The target is a bacterial isochorismatase-like domain-containing protein.

Target sequence: MARRSLLLLIDFQARLMPVLSGGTEAINSAIWLGGIAQALEIPVWLTEHCPDKLGASAPMTHLLSERTRCFTKRSFSALDAQDFRKALEQSGCDQLVVCGAEAHVCVMQTVLSLCGAGYRVALVADGVASRRPREAALGVARCEAAGASIVSAEMVAYEWLGCADHVLFGDIHRRYLKPRAAEHLTFPGLGG

Starting nanobody, numbered sequentially along the chain: QVQLVESGGGLVQPGGSLRLSCAASGSISENDLMGWYRQAPGEQRESVASMIDPDIIYYADSVKGRFTISRDNAKNTVALQMNSLKPEDTAVYYCHAFVAGRSYSLLYWGQGTQVTVSS

Folding the sequences together gives this model.
């Protein structure tokens, strides 16, 4: 199961983040989920749109390692980047969990392409953002209509674990699930 | 291809200062990330400071106000000025860069330089 699921973090780039509504919240949810993915040995991939203009994925420094893959692109859909498409086809993954920005631009176009190519897509509503909350909500609705499941980061974490007897459940619960359970969270992908 | 070489580590008393420097070979643009991580024995590597030139800078809470990161793109260097050092700052400090290429962004690390804060 872990080898068939992939966490995709779209365009969390330094020069884009300051203009997003709920961007900090989306980043925090993505980092939280990325940490769990890494602990479960689920691949975490990044994309960067025009990094010569939008800068590096500085908000994601906590997740950067020798195992982290990051693809650069100039297309809005990541599937239009040949190296990303080829790597995804070779990965053996059939489910993508998606966070990123902007929800109504690169995120949406990537999700639509993934659904059309036959991948199961879970779009993380507390892990996506746009400049305007209504644009994020419209982008998410468009993805749902195309067949993506709209989920929270917490739903994904529990689905990856599957049951309380998972060998890593105790560690992940202590490090991730319990500390976040008391937090008051927002869902930028649902319009704020 | 990017290679990173750190310098400036050493032994210092609590309250002292050190300046780390990292020279990069190869192309690094102002929009690429450069920064510093550290790893104490038995601990996971943690981000200390990173920046995208000239004004996008991140610091760990534990070092904010004491450490200052800076870049000199003409010399292709990044530096970390470390003031008011504490024993808990003892670690190997690694320079890193996250550099965009045509199809991929790649993470590069230096070999690390030891910083020891002890009387």
């Amino acid at each position: 199961m872990a080898r068939r699921s992939l966490l995709l973090l779209i365009d969390f780039q330094a020069r884009l983040m300051p203009v997003l509504s709920g961007g900090t919240e989306a980043i925090n949810s993505a980092i939280w989920l990325g940490g769990i993915a890494q602990a479960l040995e689920i691949p975490v991939w990044l994309t960067e749109h025009c990094p010569d203009k939008l800068g590096a994925s500085a908000p994601m420094t906590h997740l950067l390692s020798e195992r982290t893959r990051c693809f650069t692109k100039r297309s809005f859909s990541a599937l239009d980047a040949q190296d990303f498409r080829k790597a995804l086809e070779q990965s053996g993954c059939d489910q993508l969990v998606v966070c990123g920005a902007e929800a109504h631009v690169c995120v949406m176009q990537t999700v639509l392409s993934l659904c059309g190519a036959g991948y199961r897509v879970a779009l993380v509503a507390d892990g996506v953002a746009s400049r305007r909350p209504r644009e994020a909500a419209l982008g998410v609705a468009r993805c749902e209509a195309a067949g993506a499941s709209i989920v929270s980061a917490e739903m994904v974490a529990y689905e990856w674990l599957g049951c309380a007897d998972h060998v890593l459940f105790g560690d992940i619960h202590r490090r991730y699930l319990k500390p976040r359970a008391a937090e008051h969270l927002t869902f930028p992908g649902l319009g704020g | 291809q990017v290679q990173l070489v750190e310098s400036g580590g050493g032994l210092v008393q609590p309250g002292g200062s050190l300046r780390l420097s990292c020279a990069a070979s190869g192309s690094i643009s102002e929009n690429d990330l450069m920064g510093w991580y550290r790893q104490a024995p038995g601990e996971q590597r943690e981000s200390v400071a990173s920046m995208i030139d000239p004004d996008i800078i991140y610091y760990a809470d534990s070092v904010k106000g004491r450490f200052t990161i800076s870049r000199d793109n003409a010399k292709n260097t990044v530096a970390l000025q470390m003031n008011s050092l504490k024993p808990e700052d003892t670690a190997v400090y690694y320079c890193h860069a996250f550099v965009a290429g045509r199809s991929y962004s790649l993470l590069y690390w230096g070999q690390g330089t030891q910083v020891t804060v002890s009387s």

All structures and binding effects described here were computed, not measured.

Introducing glutamate in place of the binder's Arg102 produced essentially no shift in predicted binding. Either residue hydrogen-bonded to target Thr72 through its backbone, which may explain why reversing the charge mattered little. Binder Arg45 and Trp109 lost their polar links to target Glu66, and the starting design remained the incumbent.

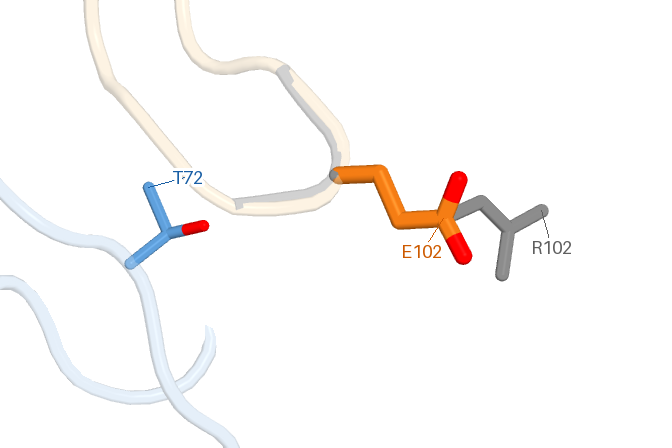
Glutamate in place of Arg102 near target Thr72, with the old side chain gray, the new one orange and target residues blue. Throughout, dashed lines are the polar contacts of just the one model drawn; some don't hold up in repeat predictions, and the text doesn't count them.

When alanine was put in place of Gly101 in CDR3, predicted binding weakened sharply. The glycine backbone had hydrogen-bonded to target Thr72, but the variant could not be placed reliably on the target. The loop may need a bend that only glycine adopts easily.

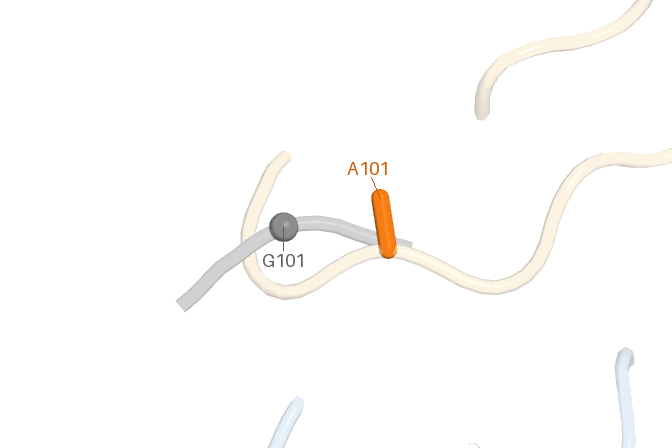
Alanine in place of Gly101, with no target residue close enough to be drawn.

The next variant carried arginine in place of Phe98, tyrosine in place of Arg102 and histidine in place of Ser103, and its predicted binding was far weaker than the incumbent's. No dependable complex emerged. Phe98 had rested against target Leu64 and Cys70, an unpromising home for a charge, and Ser103 had hydrogen-bonded to target Thr72 and Asp83. No single substitution could be blamed.

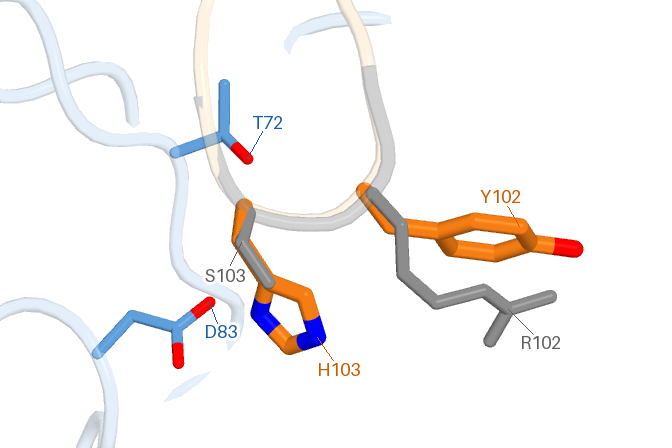
Histidine in place of Ser103 and tyrosine in place of Arg102, with target Thr72 and Asp83.

With leucine in place of Phe98, predicted binding went up. Where the ring had pressed against target Leu64 and Cys70, leucine only grazed target Glu48, Ala56, Ser57 and Leu64. However, the binder's framework residues Tyr37 and Ser47 gained hydrogen bonds to target Thr61, so the smaller hydrophobic side chain perhaps let the framework settle closer. This variant became the incumbent.

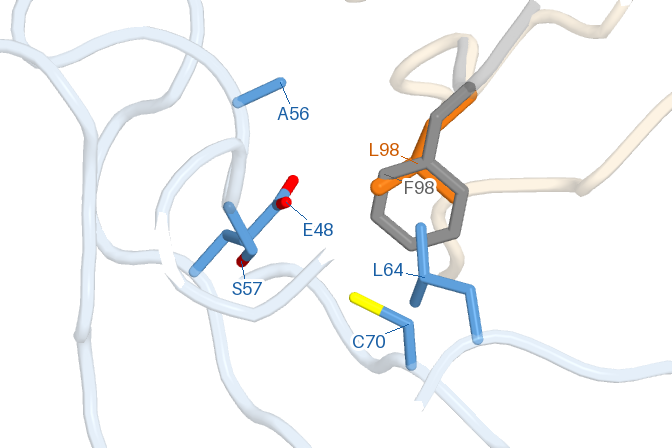
Leucine in place of Phe98, with target Glu48, Ala56, Ser57, Leu64 and Cys70.

Introducing glycine in place of Asp53, glutamate in place of Arg102 and arginine in place of Tyr104 brought a steep decline in predicted binding. The old residues had made backbone hydrogen bonds to the target, Asp53 to Arg15 and the others to Thr72, and Tyr104 had lain against target Phe71 and Asp83. The variant's placement was too uncertain to show which change mattered.

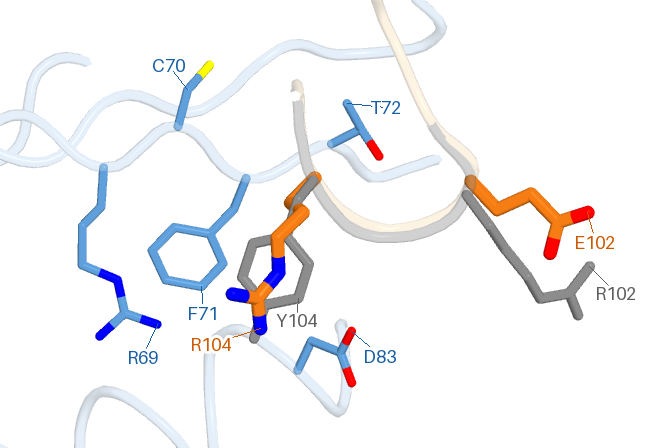
Arginine in place of Tyr104 and glutamate in place of Arg102, with target Arg69, Cys70, Phe71, Thr72 and Asp83.

When leucine stood in place of Gly101, modelled binding weakened greatly. As with alanine, no trustworthy complex formed, which suggested that added hydrophobic surface could not replace whatever glycine offered beside target Thr72.

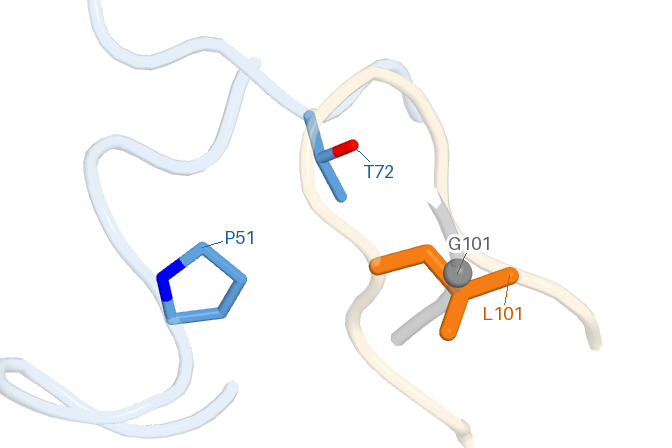
Leucine in place of Gly101, laid onto the earlier design's pose, with target Pro51 and Thr72.

For the variant with valine in place of Ile52, glutamate in place of Arg102 and threonine in place of Ser103, predicted binding was about on par with the incumbent's. In CDR2, the shorter valine still reached target Ala14 but no longer Gly55, Ala56 or Ala58. Glu102 and Thr103 kept the backbone bonds to target Thr72, which may have made up the more important hold, although the hydrogen bond to target Asp83 disappeared. The incumbent stayed.

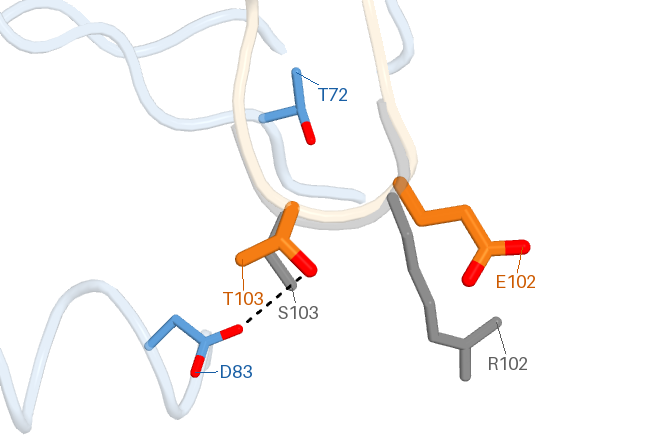
Threonine in place of Ser103 and glutamate in place of Arg102, with target Thr72 and Asp83.

With arginine alone in place of Tyr104, predicted binding more or less stayed put. Arginine kept the tyrosine's contacts and added a salt bridge to target Asp83. It also brought positive charge near target Arg69, while binder Ser103 lost its hydrogen bond to Asp83. Gains and costs plausibly cancelled, and the substitution was not retained.

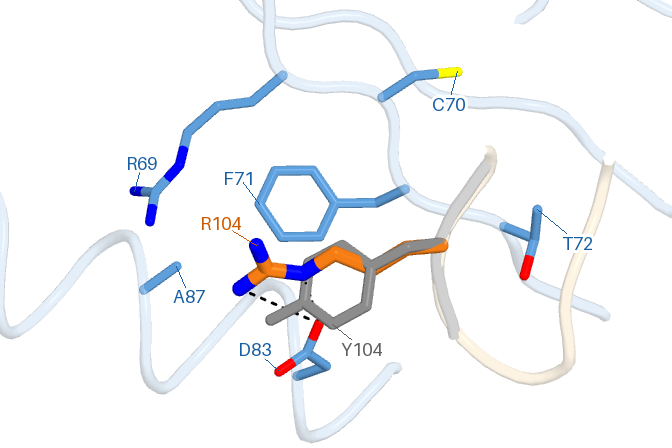
Arginine in place of Tyr104, with target Arg69, Phe71, Thr72 and Asp83.

Introducing leucine in place of Glu30, leucine in place of Asn31 and lysine in place of Arg102 gave a large drop in predicted binding, with no reliable complex. In CDR1, Glu30 had only brushed target Arg15, but Asn31 had hydrogen-bonded to target Arg15, Asp52 and Ala56. Leucine lacks a polar side chain, making that substitution a reasonable suspect, though it was never isolated.

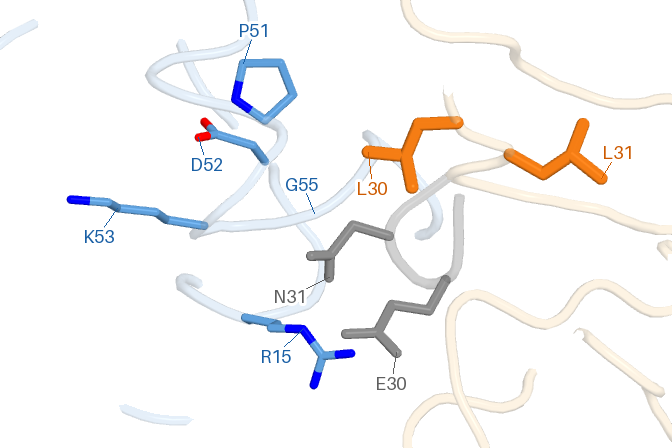
Leucines in place of Asn31 and Glu30, laid onto the earlier design's pose, with target Arg15, Pro51, Asp52, Lys53 and Gly55.

When arginine took the place of Gly101, predicted binding fell far below the incumbent's, and the binder's position was again unresolved. Small, hydrophobic and charged replacements had now fared alike, pointing to a need for glycine's flexibility or tiny size near target Thr72.

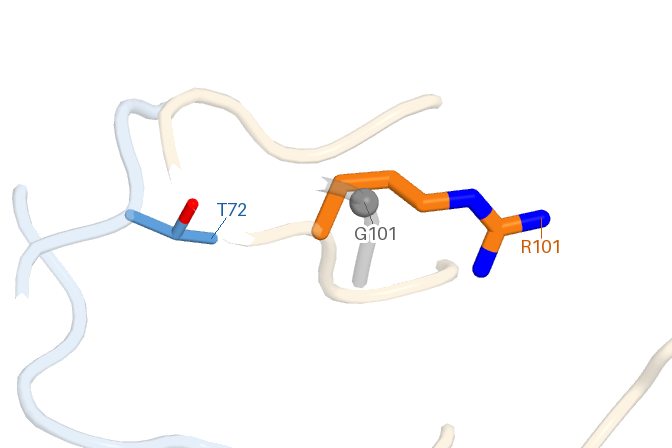
Arginine in place of Gly101, laid onto the earlier design's pose, with target Thr72.

The variant with glutamine in place of Tyr104 was predicted to bind about as well as the incumbent, which was kept. Glutamine preserved the contact with target Phe71 and the backbone bond to Thr72, giving up only the contact with Asp83. An aromatic ring seemed dispensable here.

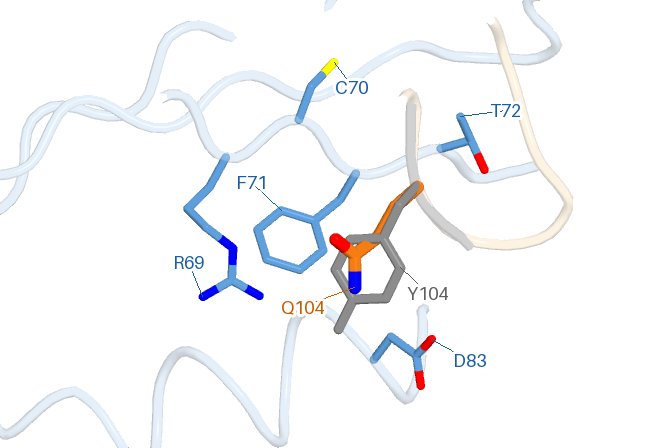
Glutamine in place of Tyr104, with target Arg69, Phe71, Thr72 and Asp83.

With arginine in place of Glu30, alanine in place of Leu33 and threonine in place of Ser103, predicted binding rose. Ala33 still touched target Ala58, Thr103 kept the serine's bonds to target Thr72 and Asp83, and Arg30 sat near the like charge of target Arg15. These contacts did not explain the gain, but the interface shifted around them. Binder Ser50 met target Thr61, binder Leu98 settled against target Ser57, and binder Tyr104 exchanged its bond to target Thr72 for one to Arg69. Binder Tyr37 lost a bond to Thr61, and binder Ile52 left Ala58. The substitutions entered the incumbent together, with none individually credited.

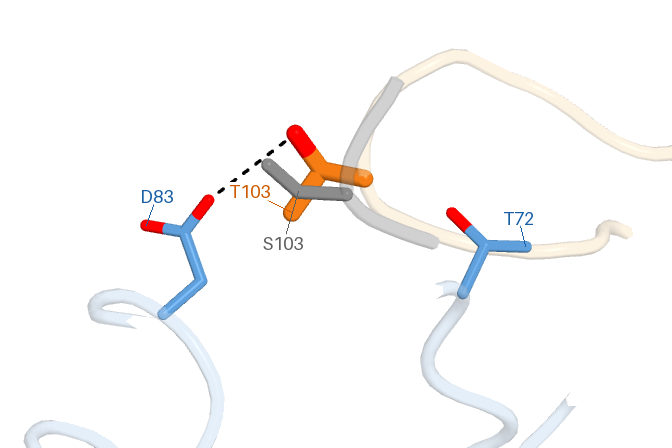
Threonine in place of Ser103, with target Thr72 and Asp83.

Introducing asparagine in place of Ile52, threonine in place of Asp53 and glutamine in place of Ser105 led to a severe decline in predicted binding, leaving no credible complex. Ile52 had leaned on target Ala14 and Arg15, with Asp53 just reaching the latter. Ser105 had hydrogen-bonded to target Glu48 and paired backbones with Cys70. Lost hydrophobic contact or crowding by the longer glutamine could each have contributed.

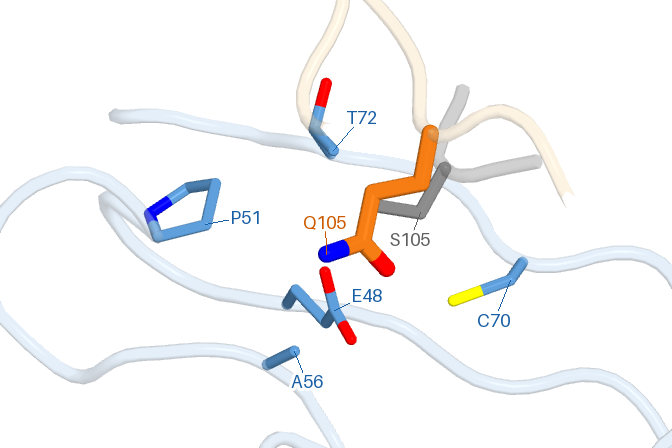
Glutamine in place of Ser105, laid onto the earlier design's pose, with target Glu48, Pro51, Ala56, Cys70 and Thr72.

When glutamate was put in place of Tyr104, predicted binding strengthened. The hydrogen bond to target Arg69 became a salt bridge, and the residue lay against target Cys70 as well as Phe71. Binder Gln44 and Ser47 gained hydrogen bonds to target Arg175 and His62, respectively, while binder Arg45 lost its salt bridge to target Glu66. Since glutamine and arginine had changed little in the previous incumbent, negative charge was the likely advantage. Glu104 was carried forward.

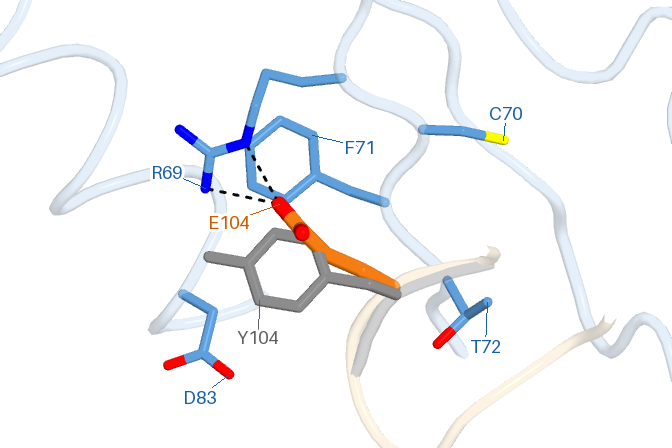
Glutamate in place of Tyr104, with target Arg69, Cys70, Phe71, Thr72 and Asp83.

The variant with threonine in place of Leu98, arginine in place of Glu104 and phenylalanine in place of Leu107 had far weaker predicted binding than the incumbent and could not be positioned with confidence. Both leucines had contacted target Leu64, and Glu104 had paired with target Arg69. Arginine had earlier been tolerated at 104, so the charge reversal may not account for the whole loss.

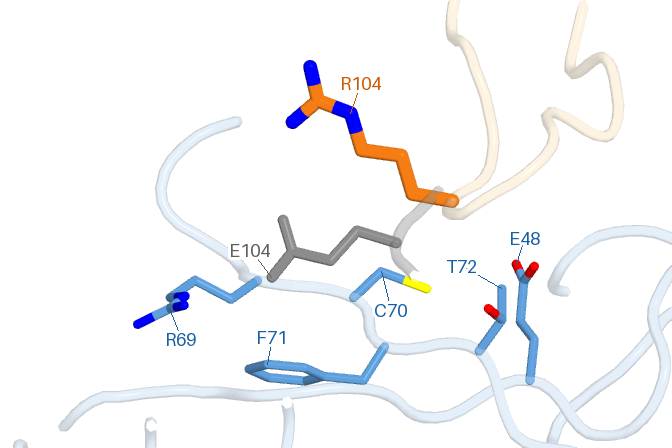
Arginine in place of Glu104, with target Glu48, Arg69, Cys70, Phe71 and Thr72.

The best design carried Arg30, Ala33, Leu98, Thr103 and Glu104, and was predicted to bind far better than the starting nanobody, with a confidently modelled interface.

Final sequence: QVQLVESGGGLVQPGGSLRLSCAASGSISRNDAMGWYRQAPGEQRESVASMIDPDIIYYADSVKGRFTISRDNAKNTVALQMNSLKPEDTAVYYCHALVAGRTESLLYWGQGTQVTVSS

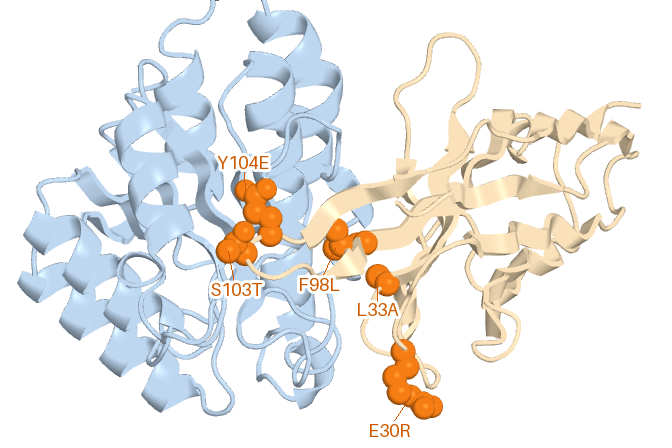
The final complex, with the target pale blue, the binder pale orange and side chains that differ from the start as orange spheres.

The predictions favored a CDR3 running along target Cys70 to Thr72, held by backbone bonds from binder positions 102, 103 and 105. They favored glycine at 101, serine or threonine at 103 beside target Asp83, and glutamate at 104 facing target Arg69, while 102 accepted either charge. Near target Leu64, leucine was preferred to phenylalanine at binder position 98. Binder Asn31 and Ile52 engaged the region around target Arg15, and framework Tyr37 and Ser47 held target Thr61.

The clearest thing to avoid was any side chain at 101. Replacing binder Asn31, Ser105 or Leu107, or making position 98 polar, also accompanied large predicted losses, but only in combined variants, so those warnings remain tentative.